The target is a cupin type-2 domain-containing protein from Myxococcota, which may be one domain of a longer chain.

Target sequence: MAPPGTATVALLAQGNNAFVARLEMDAGAAVPEHADADEEYIVVLEGRGVITIDGVQTEIGPGSTVFMPAGATVSYQNGDAPMIALQIFAGPASAAKYERWTPIEE

Starting binder, a minibinder of 84 residues: GSSSFVFFAFNLRMSAAEFVSVLSFALRAMRDEGIEVSSDDFIRLFAYFLAELAESGEEYTLDETKERFRARLPEFREWIRRRQ

Predicted starting complex, target first:
Amino acid sequence: MAPPGTATVALLAQGNNAFVARLEMDAGAAVPEHADADEEYIVVLEGRGVITIDGVQTEIGPGSTVFMPAGATVSYQNGDAPMIALQIFAGPASAAKYERWTPIEE
Amino acid sequence: GSSSFVFFAFNLRMSAAEFVSVLSFALRAMRDEGIEVSSDDFIRLFAYFLAELAESGEEYTLDETKERFRARLPEFREWIRRRQ
Repeated sequence: MAPPGTATVALLAQGNNAFVARLEMDAGAAVPEHADADEEYIVVLEGRGVITIDGVQTEIGPGSTVFMPAGATVSYQNGDAPMIALQIFAGPASAAKYERWTPIEE
Repeated sequence: GSSSFVFFAFNLRMSAAEFVSVLSFALRAMRDEGIEVSSDDFIRLFAYFLAELAESGEEYTLDETKERFRARLPEFREWIRRRQ
């Protein structure tokens, strides 16, 4: 397991051009500075924190929709409660494979 | 455990931006109606909605998709109530 303040990501759906994941962040967790080749959207379902995109800090919370352009430098500091969000990745890397989306299974 | 995971069906021809727009609308619609739901139950409900829409065989505009979600809010409220 990662140190205290870890994040857990679960794949929910994958298609030709995008995939959707569930992101859960422990209270106080942080995502270090990184950049991805694909565009990313985050829609926050619960929790609060501060996201930094290309050096600009923005507070996010339930209902926030955040767009991160491809290649943007991103970091995140979660607040004092767990966060749950949906991540949507879209772009050339996501389009590299041809896979059908699968139905929901419990 | 892993049994709480929910897969979205992307058989619908939606861009990522369109998907996010419907998702954001759905969250707001639930909140505006005062429907309290856990994050995981919302994910399950939203995925179910999209899967049923995809299986209908009809193509809907973005606005039509949003209105179909809104029209089902009484059903979603009852579904959530039964899970409590």

Every structure and every binding outcome below comes from computation; nothing here was measured in a laboratory.

## Round 1: positions 11 and 20

The first two mutations to the starting design are asparagine 11 to leucine, on the binder's helix 1, and valine 20 to alanine, on its helix 2. One side chain becomes greasier, the other smaller. Does the trade pay?

The pair comes out behind in the prediction, so the starting design remains the best design so far. Asn11 only grazes the target's Trp101, while Leu11 reaches the target's Ala13, Ala18, Phe19 and Val20. Val20 of the binder sits against the target's Tyr41 and Ile88, and Ala20 keeps only Tyr41. The whole pose also shifts, and the binder's Ser4 gains a hydrogen bond to the backbone of the target's Leu12. Perhaps the smaller side chain at 20 costs more than the rest brings in, but the two mutations are not separated here.

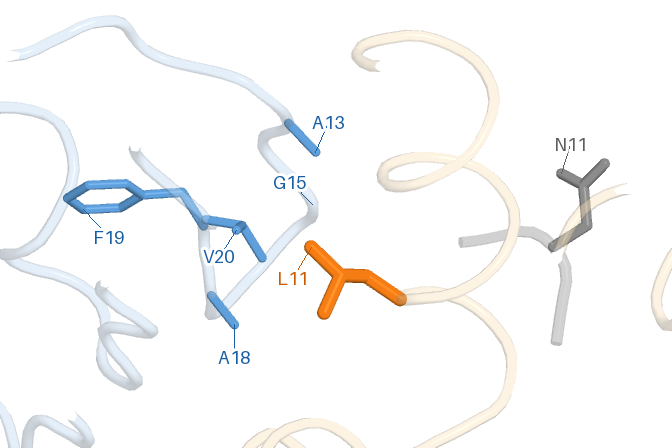
Asparagine 11 to leucine, with the old side chain in gray, the new one in orange and the target's Ala13, Gly15, Ala18, Phe19 and Val20 in blue; the old binder is laid onto the new pose. Only one of the repeated predictions is pictured each time, with dashes for its possible hydrogen bonds; the discussion ignores those that don't recur across predictions.

## Round 2: positions 10 and 16

Now phenylalanine 10 to tyrosine, on helix 1, joins alanine 16 to leucine, on helix 2. One adds a hydroxyl group, the other bulk. Is there room for both?

The double mutant is expected to be a far weaker binder, and neither change is kept. Before, Phe10 lightly touches the target's Ala18 and Val20, and Ala16 rests against the target's Tyr41. Afterwards the model cannot place the binder with confidence, so there are no new contacts to read. A larger side chain at 16 may crowd the interface, though the tyrosine could equally share the blame.

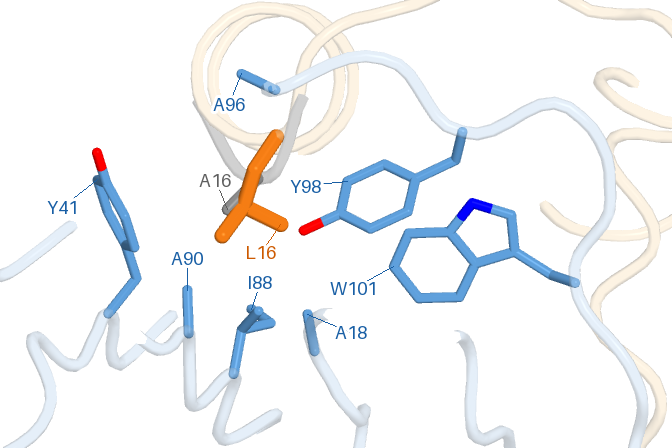
Alanine 16 to leucine, shown with the target's Ala18, Tyr41, Ile88, Ala90, Ala96, Tyr98 and Trp101.

## Round 3: positions 8 and 43

Phenylalanine 8 to leucine, on helix 1, swaps one hydrophobic side chain for another. Isoleucine 43 to aspartate, on helix 3, swaps a hydrophobic one for a negative charge. What happens when they come together?

This variant comes out far behind in the prediction, and the best design so far is unchanged. In that design Ile43 lies against the target's Leu45 and Leu86, while Phe8 covers the target's Leu12 and shares a backbone-to-backbone hydrogen bond with it. With both mutations in place, no reliable pose emerges. A charge facing two leucines is a likely problem, but the pair cannot prove it.

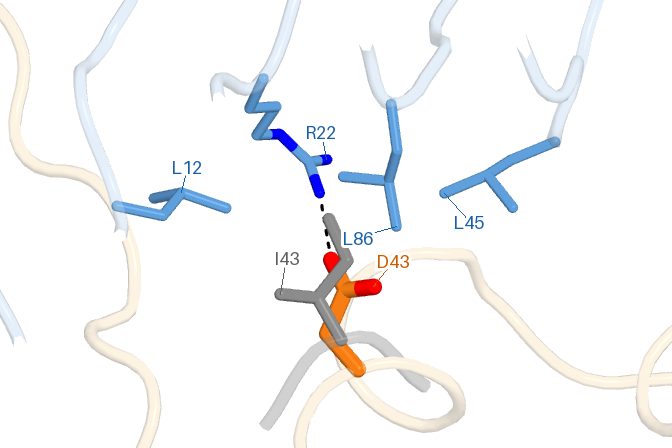
Isoleucine 43 to aspartate, shown with the target's Leu12, Arg22, Leu45 and Leu86.

## Round 4: position 19

A single mutation this time: phenylalanine 19 to arginine, on helix 2. Arginine is long and can reach far, but it carries a positive charge. Can it stand in for an aromatic ring?

It is expected to be a much weaker binder, and phenylalanine stays. Phe19 nestles against the target's Val20 and Ile88, two purely hydrophobic side chains. With arginine there, the model loses its confident placement of the binder. The likeliest reason is that a charge finds no partner among those hydrophobic neighbors. Because nothing else changes, the drop belongs to this position.

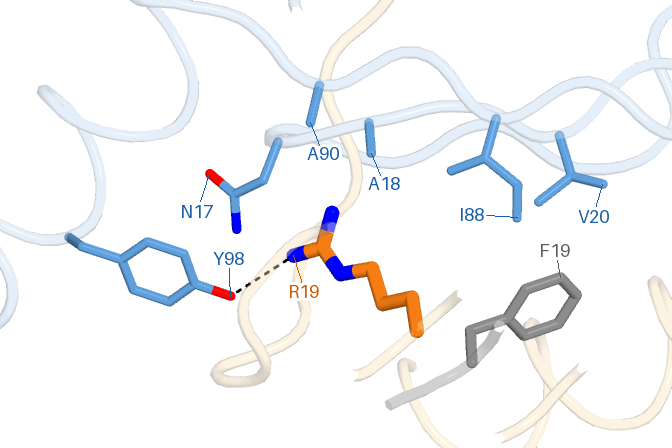
Phenylalanine 19 to arginine, shown with the target's Asn17, Ala18, Val20, Ile88, Ala90 and Tyr98.

## Round 5: position 39

Serine 39 to threonine, on helix 3, keeps the hydroxyl group and adds one methyl group. Is so small an addition noticed?

It is: the threonine variant comes out behind in the prediction, and Ser39 is retained. Yet the contacts look identical. Both side chains touch the target's Leu45 and Ile84, and both versions hydrogen bond to the target's Glu46. The contact list therefore doesn't explain the loss; the extra bulk may simply fit less comfortably.

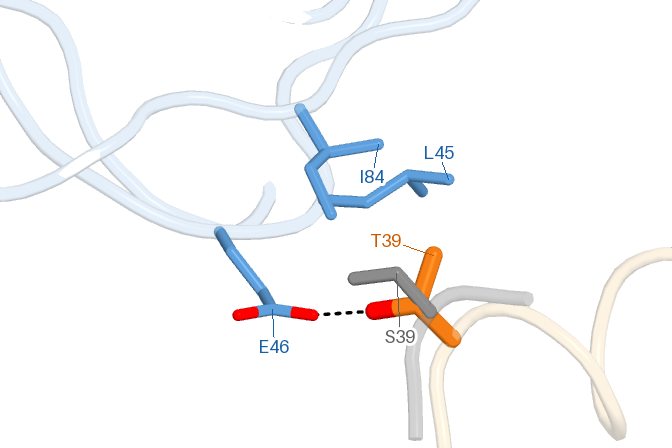
Serine 39 to threonine, shown with the target's Leu45, Glu46 and Ile84.

## Round 6: positions 8 and 42

Two aromatic side chains go at once: phenylalanine 8 to aspartate, on helix 1, and phenylalanine 42 to asparagine, on helix 3. How much does the interface depend on them?

The prediction puts this pair far behind, so both phenylalanines stay. Phe8 has its contact and backbone hydrogen bond with the target's Leu12, and Phe42 lies on the target's Leu45. With the polar replacements the model offers no trustworthy pose. Polar groups are poor company for leucines, which may account for the fall, but the shares of the two mutations remain unknown.

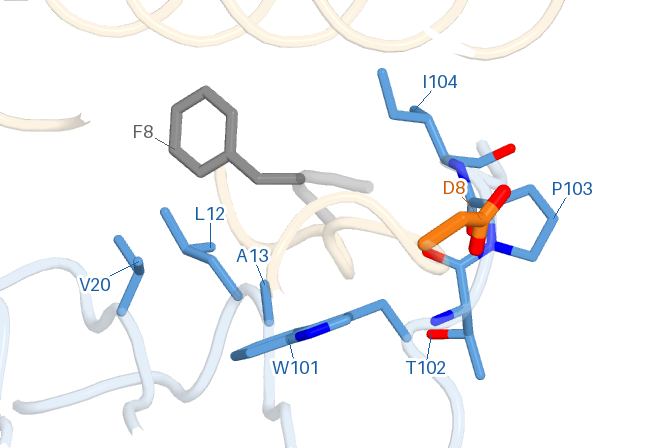
Phenylalanine 8 to aspartate, shown with the target's Leu12, Ala13, Val20, Trp101, Thr102, Pro103 and Ile104; the variant is laid onto the earlier design's pose.

## Round 7: position 43

Position 43 returns, now alone: isoleucine 43 to proline, in helix 3. Proline is not charged, so would it be gentler than the aspartate of round 3?

No. This mutant too is expected to be a far weaker binder, and it is set aside. Ile43's contacts with the target's Leu45 and Leu86 can no longer be counted on, because the binder has no dependable placement. Proline is a well-known helix breaker, so the damage probably reaches beyond the side chain itself.

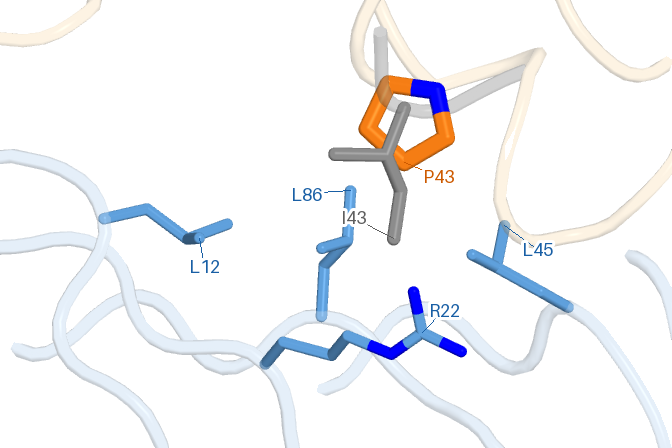
Isoleucine 43 to proline, shown with the target's Leu12, Arg22, Leu45 and Leu86.

## Round 8: position 40

Next door on helix 3, aspartate 40 to phenylalanine replaces a small acid with a large aromatic ring. Many of this binder's contacts are hydrophobic, so might one more help?

It does not: the mutant comes out far behind in the prediction, and Asp40 remains. That aspartate forms a salt bridge with the target's Arg22. Phenylalanine has no charge to offer the arginine, which is the plainest explanation for a model that no longer settles on a pose.

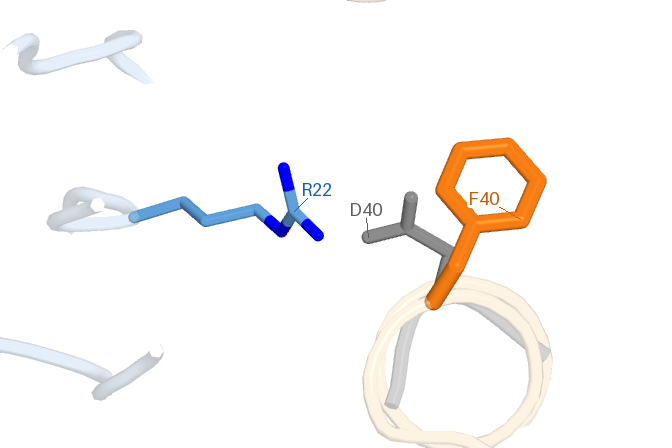
Aspartate 40 to phenylalanine, shown with the target's Arg22.

## Round 9: position 6

Valine 6 to isoleucine, on helix 1, adds a single carbon to a hydrophobic side chain. Does it find something to hold?

The two versions are level in the prediction, so the best design so far carries on with valine. Val6 has no lasting contact with the target, and Ile6 does little more than brush the target's Leu12, although the pose moves somewhat. A contact that light would be expected to change little.

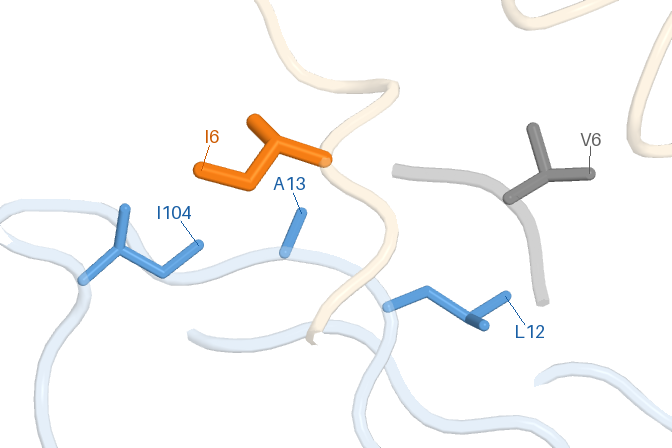
Valine 6 to isoleucine, shown with the target's Leu12, Ala13 and Ile104; the old binder is laid onto the new pose.

## Round 10: positions 8 and 31

Phenylalanine 8 to valine, on helix 1, is paired with arginine 31 to asparagine, on helix 2. Both side chains shrink. Should the binder suffer?

The prediction finds no real difference, and neither mutation is carried forward. That is surprising from the contacts alone: Phe8 gives up its contact and backbone hydrogen bond with the target's Leu12, Arg31 gives up its contact with the target's Pro62, and neither replacement touches the target steadily. The pose shifts as well, which may compensate, but the listed contacts don't show how.

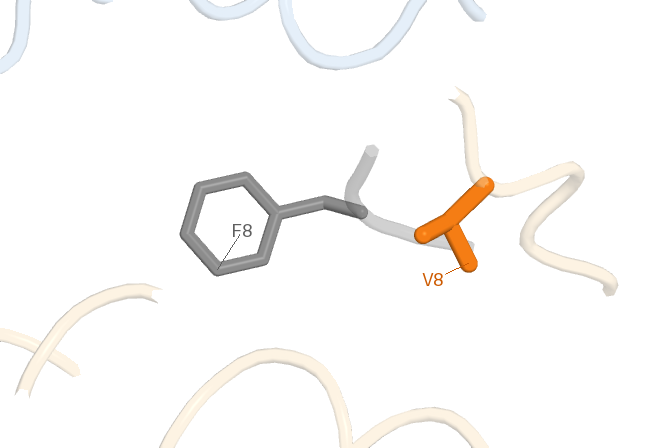
Phenylalanine 8 to valine, with the old binder laid onto the new pose and no target residue close enough to be drawn.

## Round 11: positions 19 and 44

Phenylalanine 19 to lysine, on helix 2, comes with arginine 44 to glycine, on helix 3. Lysine is slimmer than the arginine of round 4, but just as positive. Does position 19 accept it?

The pair is expected to be a far weaker binder, and the best design so far stands. Phe19 again loses its place against the target's Val20 and Ile88, while Arg44 had no steady contact to lose. No credible pose results. The outcome fits the idea that a positive charge is unwelcome at 19, though glycine in a helix may add harm of its own.

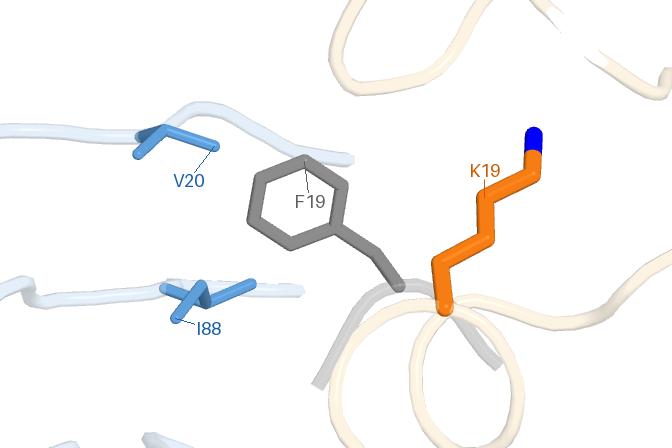
Phenylalanine 19 to lysine, shown with the target's Val20 and Ile88.

## Round 12: position 48

Tyrosine 48 to tryptophan, on helix 3, exchanges one aromatic side chain for a larger one. Does the extra surface reach the target?

Predicted binding is about the same, and the tyrosine is kept. Neither Tyr48 nor Trp48 makes a steady contact with the target, so the interface has little reason to respond.

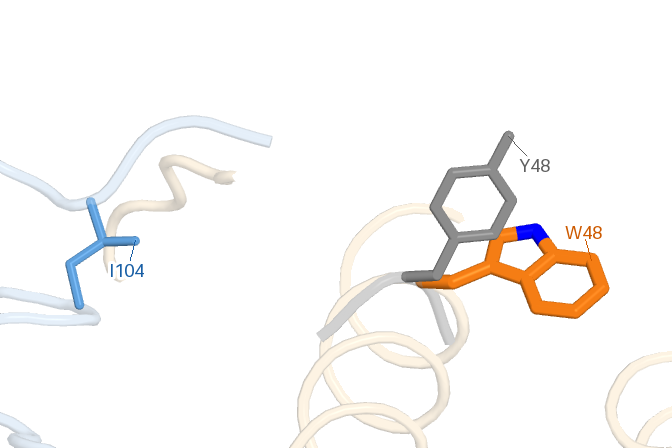
Tyrosine 48 to tryptophan, shown with the target's Ile104.

## Round 13: position 39

Back to position 39, with serine 39 to aspartate. The new side chain is still small and polar, but now it is negative. Is charge tolerated where an extra methyl group was not?

Far from it: aspartate comes out a long way behind in the prediction, and serine holds its place. Ser39 sits by the target's Leu45 and Ile84 and hydrogen bonds to the target's Glu46. An aspartate there would bring a second negative charge close to that glutamate, and repulsion is a reasonable suspect. The model finds no pose it can stand behind.

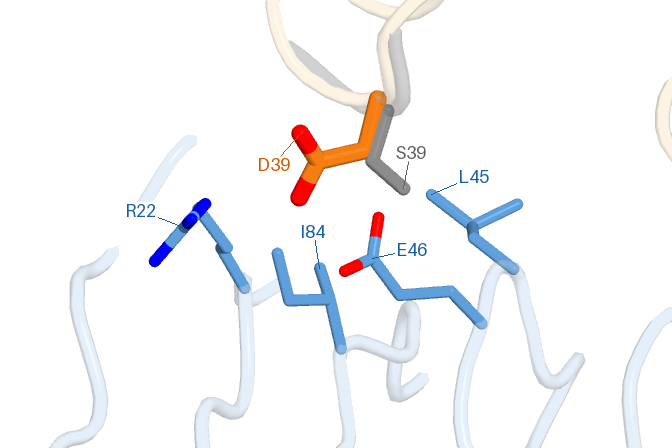
Serine 39 to aspartate, shown with the target's Arg22, Leu45, Glu46 and Ile84; the variant is laid onto the earlier design's pose.

## Round 14: positions 5 and 40

Phenylalanine 5 to methionine, on helix 1, is joined by aspartate 40 to asparagine, on helix 3. Asparagine has nearly the shape of aspartate without its charge. Is shape enough?

Apparently not, since the double mutant is expected to be much weaker and is dropped. Phe5 has no steady contact with the target, whereas Asp40 holds the salt bridge to the target's Arg22, which a neutral asparagine cannot make. That loss probably matters, as it may have in round 8, but the methionine came along too.

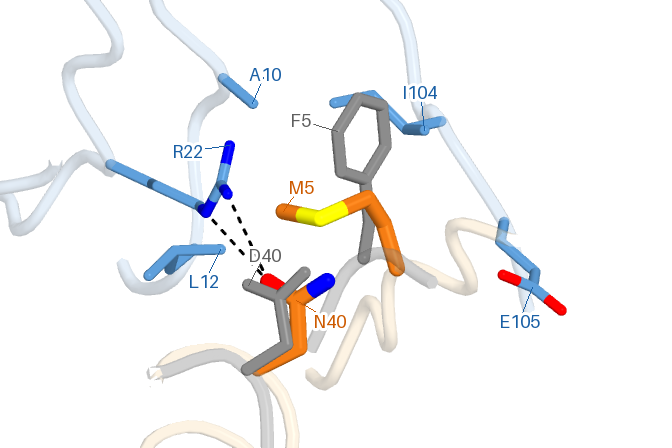
Phenylalanine 5 to methionine and aspartate 40 to asparagine, shown with the target's Ala10, Leu12, Arg22, Ile104 and Glu105.

## Round 15: positions 11 and 27

Asparagine 11 to leucine reappears from round 1, this time with leucine 27 to phenylalanine, on helix 2. Does the new partner change its fortunes?

This pair comes out ahead in the prediction and becomes the best design so far, so both mutations are carried forward. Leu27 touches only the target's Leu45; Phe27 covers Leu45 and also the target's Pro62 and Gly63. Leu11 now rests on the target's Ala18. As the pose shifts, Ser4 gains a hydrogen bond to the backbone of the target's Leu12, and Phe8 meets the target's Gln14 and Gly15. The larger ring's wider hydrophobic contact may well help, but the gain belongs to the pair.

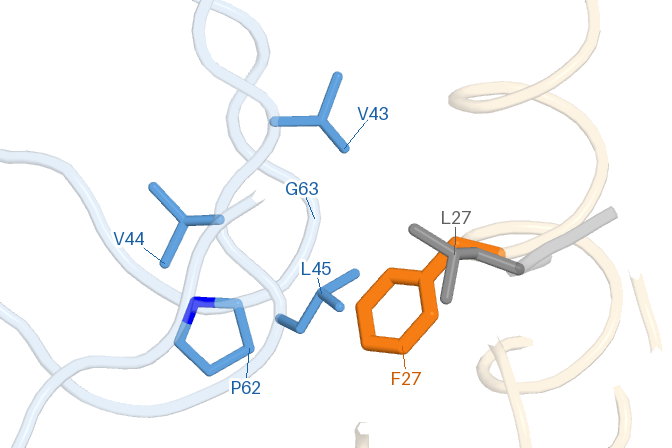
Leucine 27 to phenylalanine, shown with the target's Val43, Val44, Leu45, Pro62 and Gly63.

## Round 16: positions 16 and 43

On this new background, alanine 16 to threonine, on helix 2, meets isoleucine 43 to lysine, on helix 3. Can the improved interface absorb a polar group and a charge?

It cannot, according to the prediction, which puts the variant far behind; both mutations are discarded. Ala16 lightly touches the target's Tyr41, Ile88 and Ala90, and Ile43 still sits on the target's Leu45 and Leu86. Once both change, the binding pose is no longer reliable. Lysine's charge beside two leucines is a probable cause, with threonine's part unresolved.

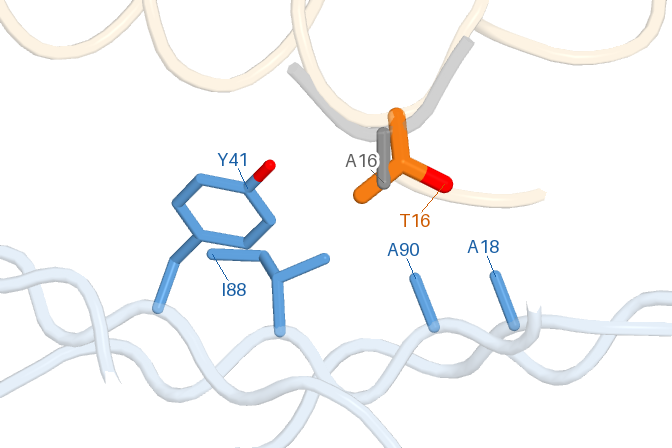
Alanine 16 to threonine, shown with the target's Ala18, Tyr41, Ile88 and Ala90; the variant is laid onto the earlier design's pose.

## Round 17: position 39

Position 39 has tried threonine and aspartate. Now comes serine 39 to alanine, which removes the hydroxyl group altogether. Does the binder miss it?

On the contrary, the alanine variant is expected to be a stronger binder, and it becomes the best design so far. Ala39 still touches the target's Leu45 and Ile84, now lies against Glu46 too, and its backbone hydrogen bonds to that glutamate. A small nonpolar side chain probably suits the two hydrophobic neighbors better than a hydroxyl group does.

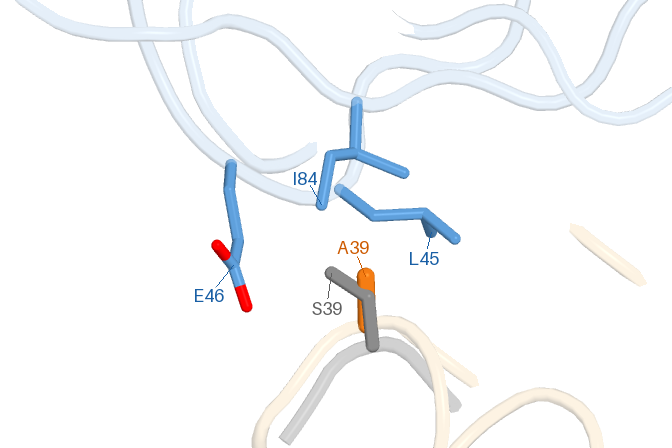
Serine 39 to alanine, shown with the target's Leu45, Glu46 and Ile84.

## Round 18: position 26

Alanine 26 to serine, on helix 2, is the reverse kind of swap, adding a hydroxyl group. Does it matter here?

Hardly: the prediction calls it even, and alanine 26 stays. Neither side chain has a steady contact with the target, so a small change in polarity has nothing at the interface to act on.

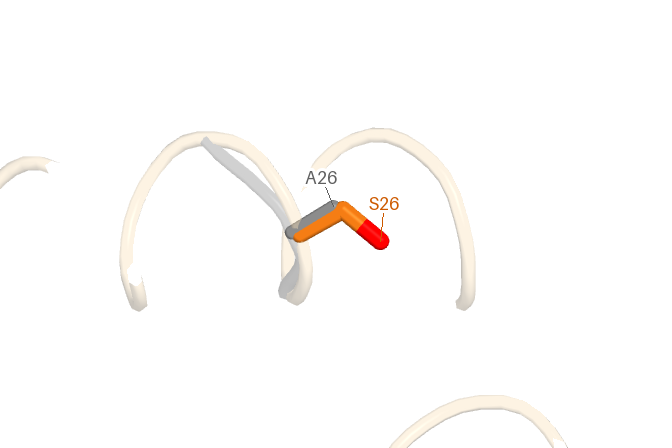
Alanine 26 to serine, with no target residue close enough to be drawn.

## Round 19: positions 8 and 28

Phenylalanine 8 to alanine, on helix 1, comes with arginine 28 to asparagine, on helix 2. A ring disappears and a long charged side chain becomes a short neutral one. Is that too much to give away?

The smaller pair comes out ahead in the prediction, and both mutations join the best design so far. Phe8's contacts with the target's Gln14 and Gly15 shrink to a light touch on Ala13 and Gln14. Asn28 does what Arg28 did, resting on the target's Gly63 and hydrogen bonding to its backbone. Meanwhile Arg31 gains a hydrogen bond to the backbone of the target's Pro62. That new bond may contribute, but the contacts don't divide the gain between the two mutations.

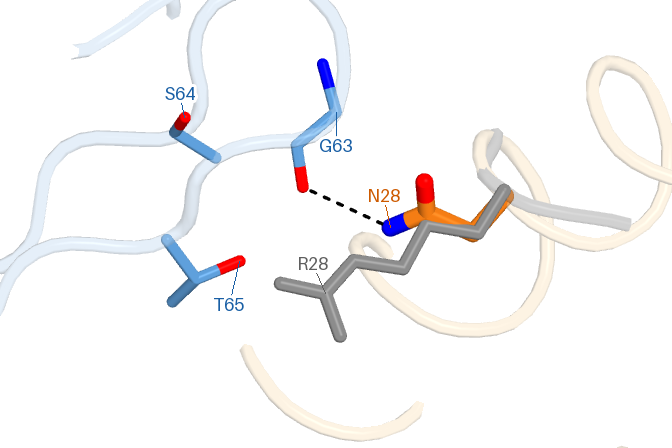
Arginine 28 to asparagine, shown with the target's Gly63, Ser64 and Thr65.

## What this target wants from a binder

The design from round 19 is the overall best, and it is expected to be a far stronger binder than the starting design. It carries alanine 8, leucine 11, phenylalanine 27, asparagine 28 and alanine 39.

Final binder: GSSSFVFAAFLLRMSAAEFVSVLSFAFNAMRDEGIEVSADDFIRLFAYFLAELAESGEEYTLDETKERFRARLPEFREWIRRRQ

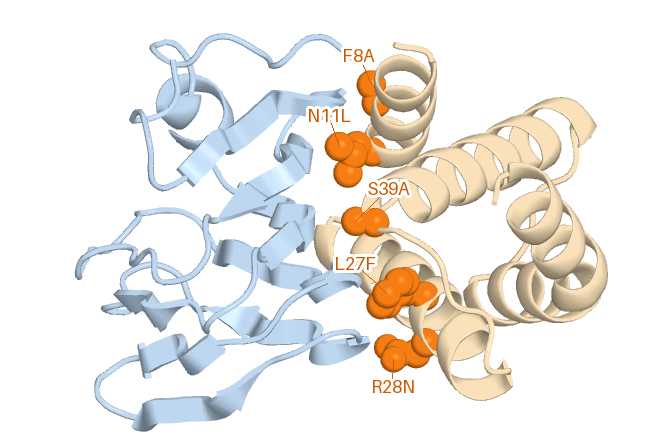
The whole final complex, with the target in pale blue, the binder in pale orange and the side chains that differ from the start as orange spheres.

The predictions favor a hydrophobic core on helix 2. Phe19 meets the target's Val20 and Ile88, Val20 meets Tyr41 and Ile88, Leu23 meets Val43 and Leu86, and Phe27 spans Leu45, Pro62 and Gly63. Keep position 19 aromatic and uncharged: arginine alone fails there, and lysine fails in company. Around this core, Ser24 hydrogen bonds to the target's Thr65, while Asn28 and Arg31 bond to the backbones of Gly63 and Pro62.

Helix 3 needs a different side chain at each step. Position 39 should be small and nonpolar: alanine beats serine, threonine falls behind, and aspartate does far worse. Position 40 favors an acid for the target's Arg22. Positions 42 and 43 face leucines and appear to want hydrophobic side chains. Proline at 43 fails by itself; the charged replacements there, and asparagine at 42, fail only in pairs.

Helix 1 is more forgiving. Leu11 lies on the target's Ala18 and Val20, Phe7 and Ser4 hold on to Leu12, and position 8 can lose its ring without a predicted penalty, at least in the pairs tried with valine and alanine. Position 16 is best left as alanine, since both larger replacements came with large losses, though never alone. Changes at 6, 26 and 48, away from steady contact, are expected to bring little.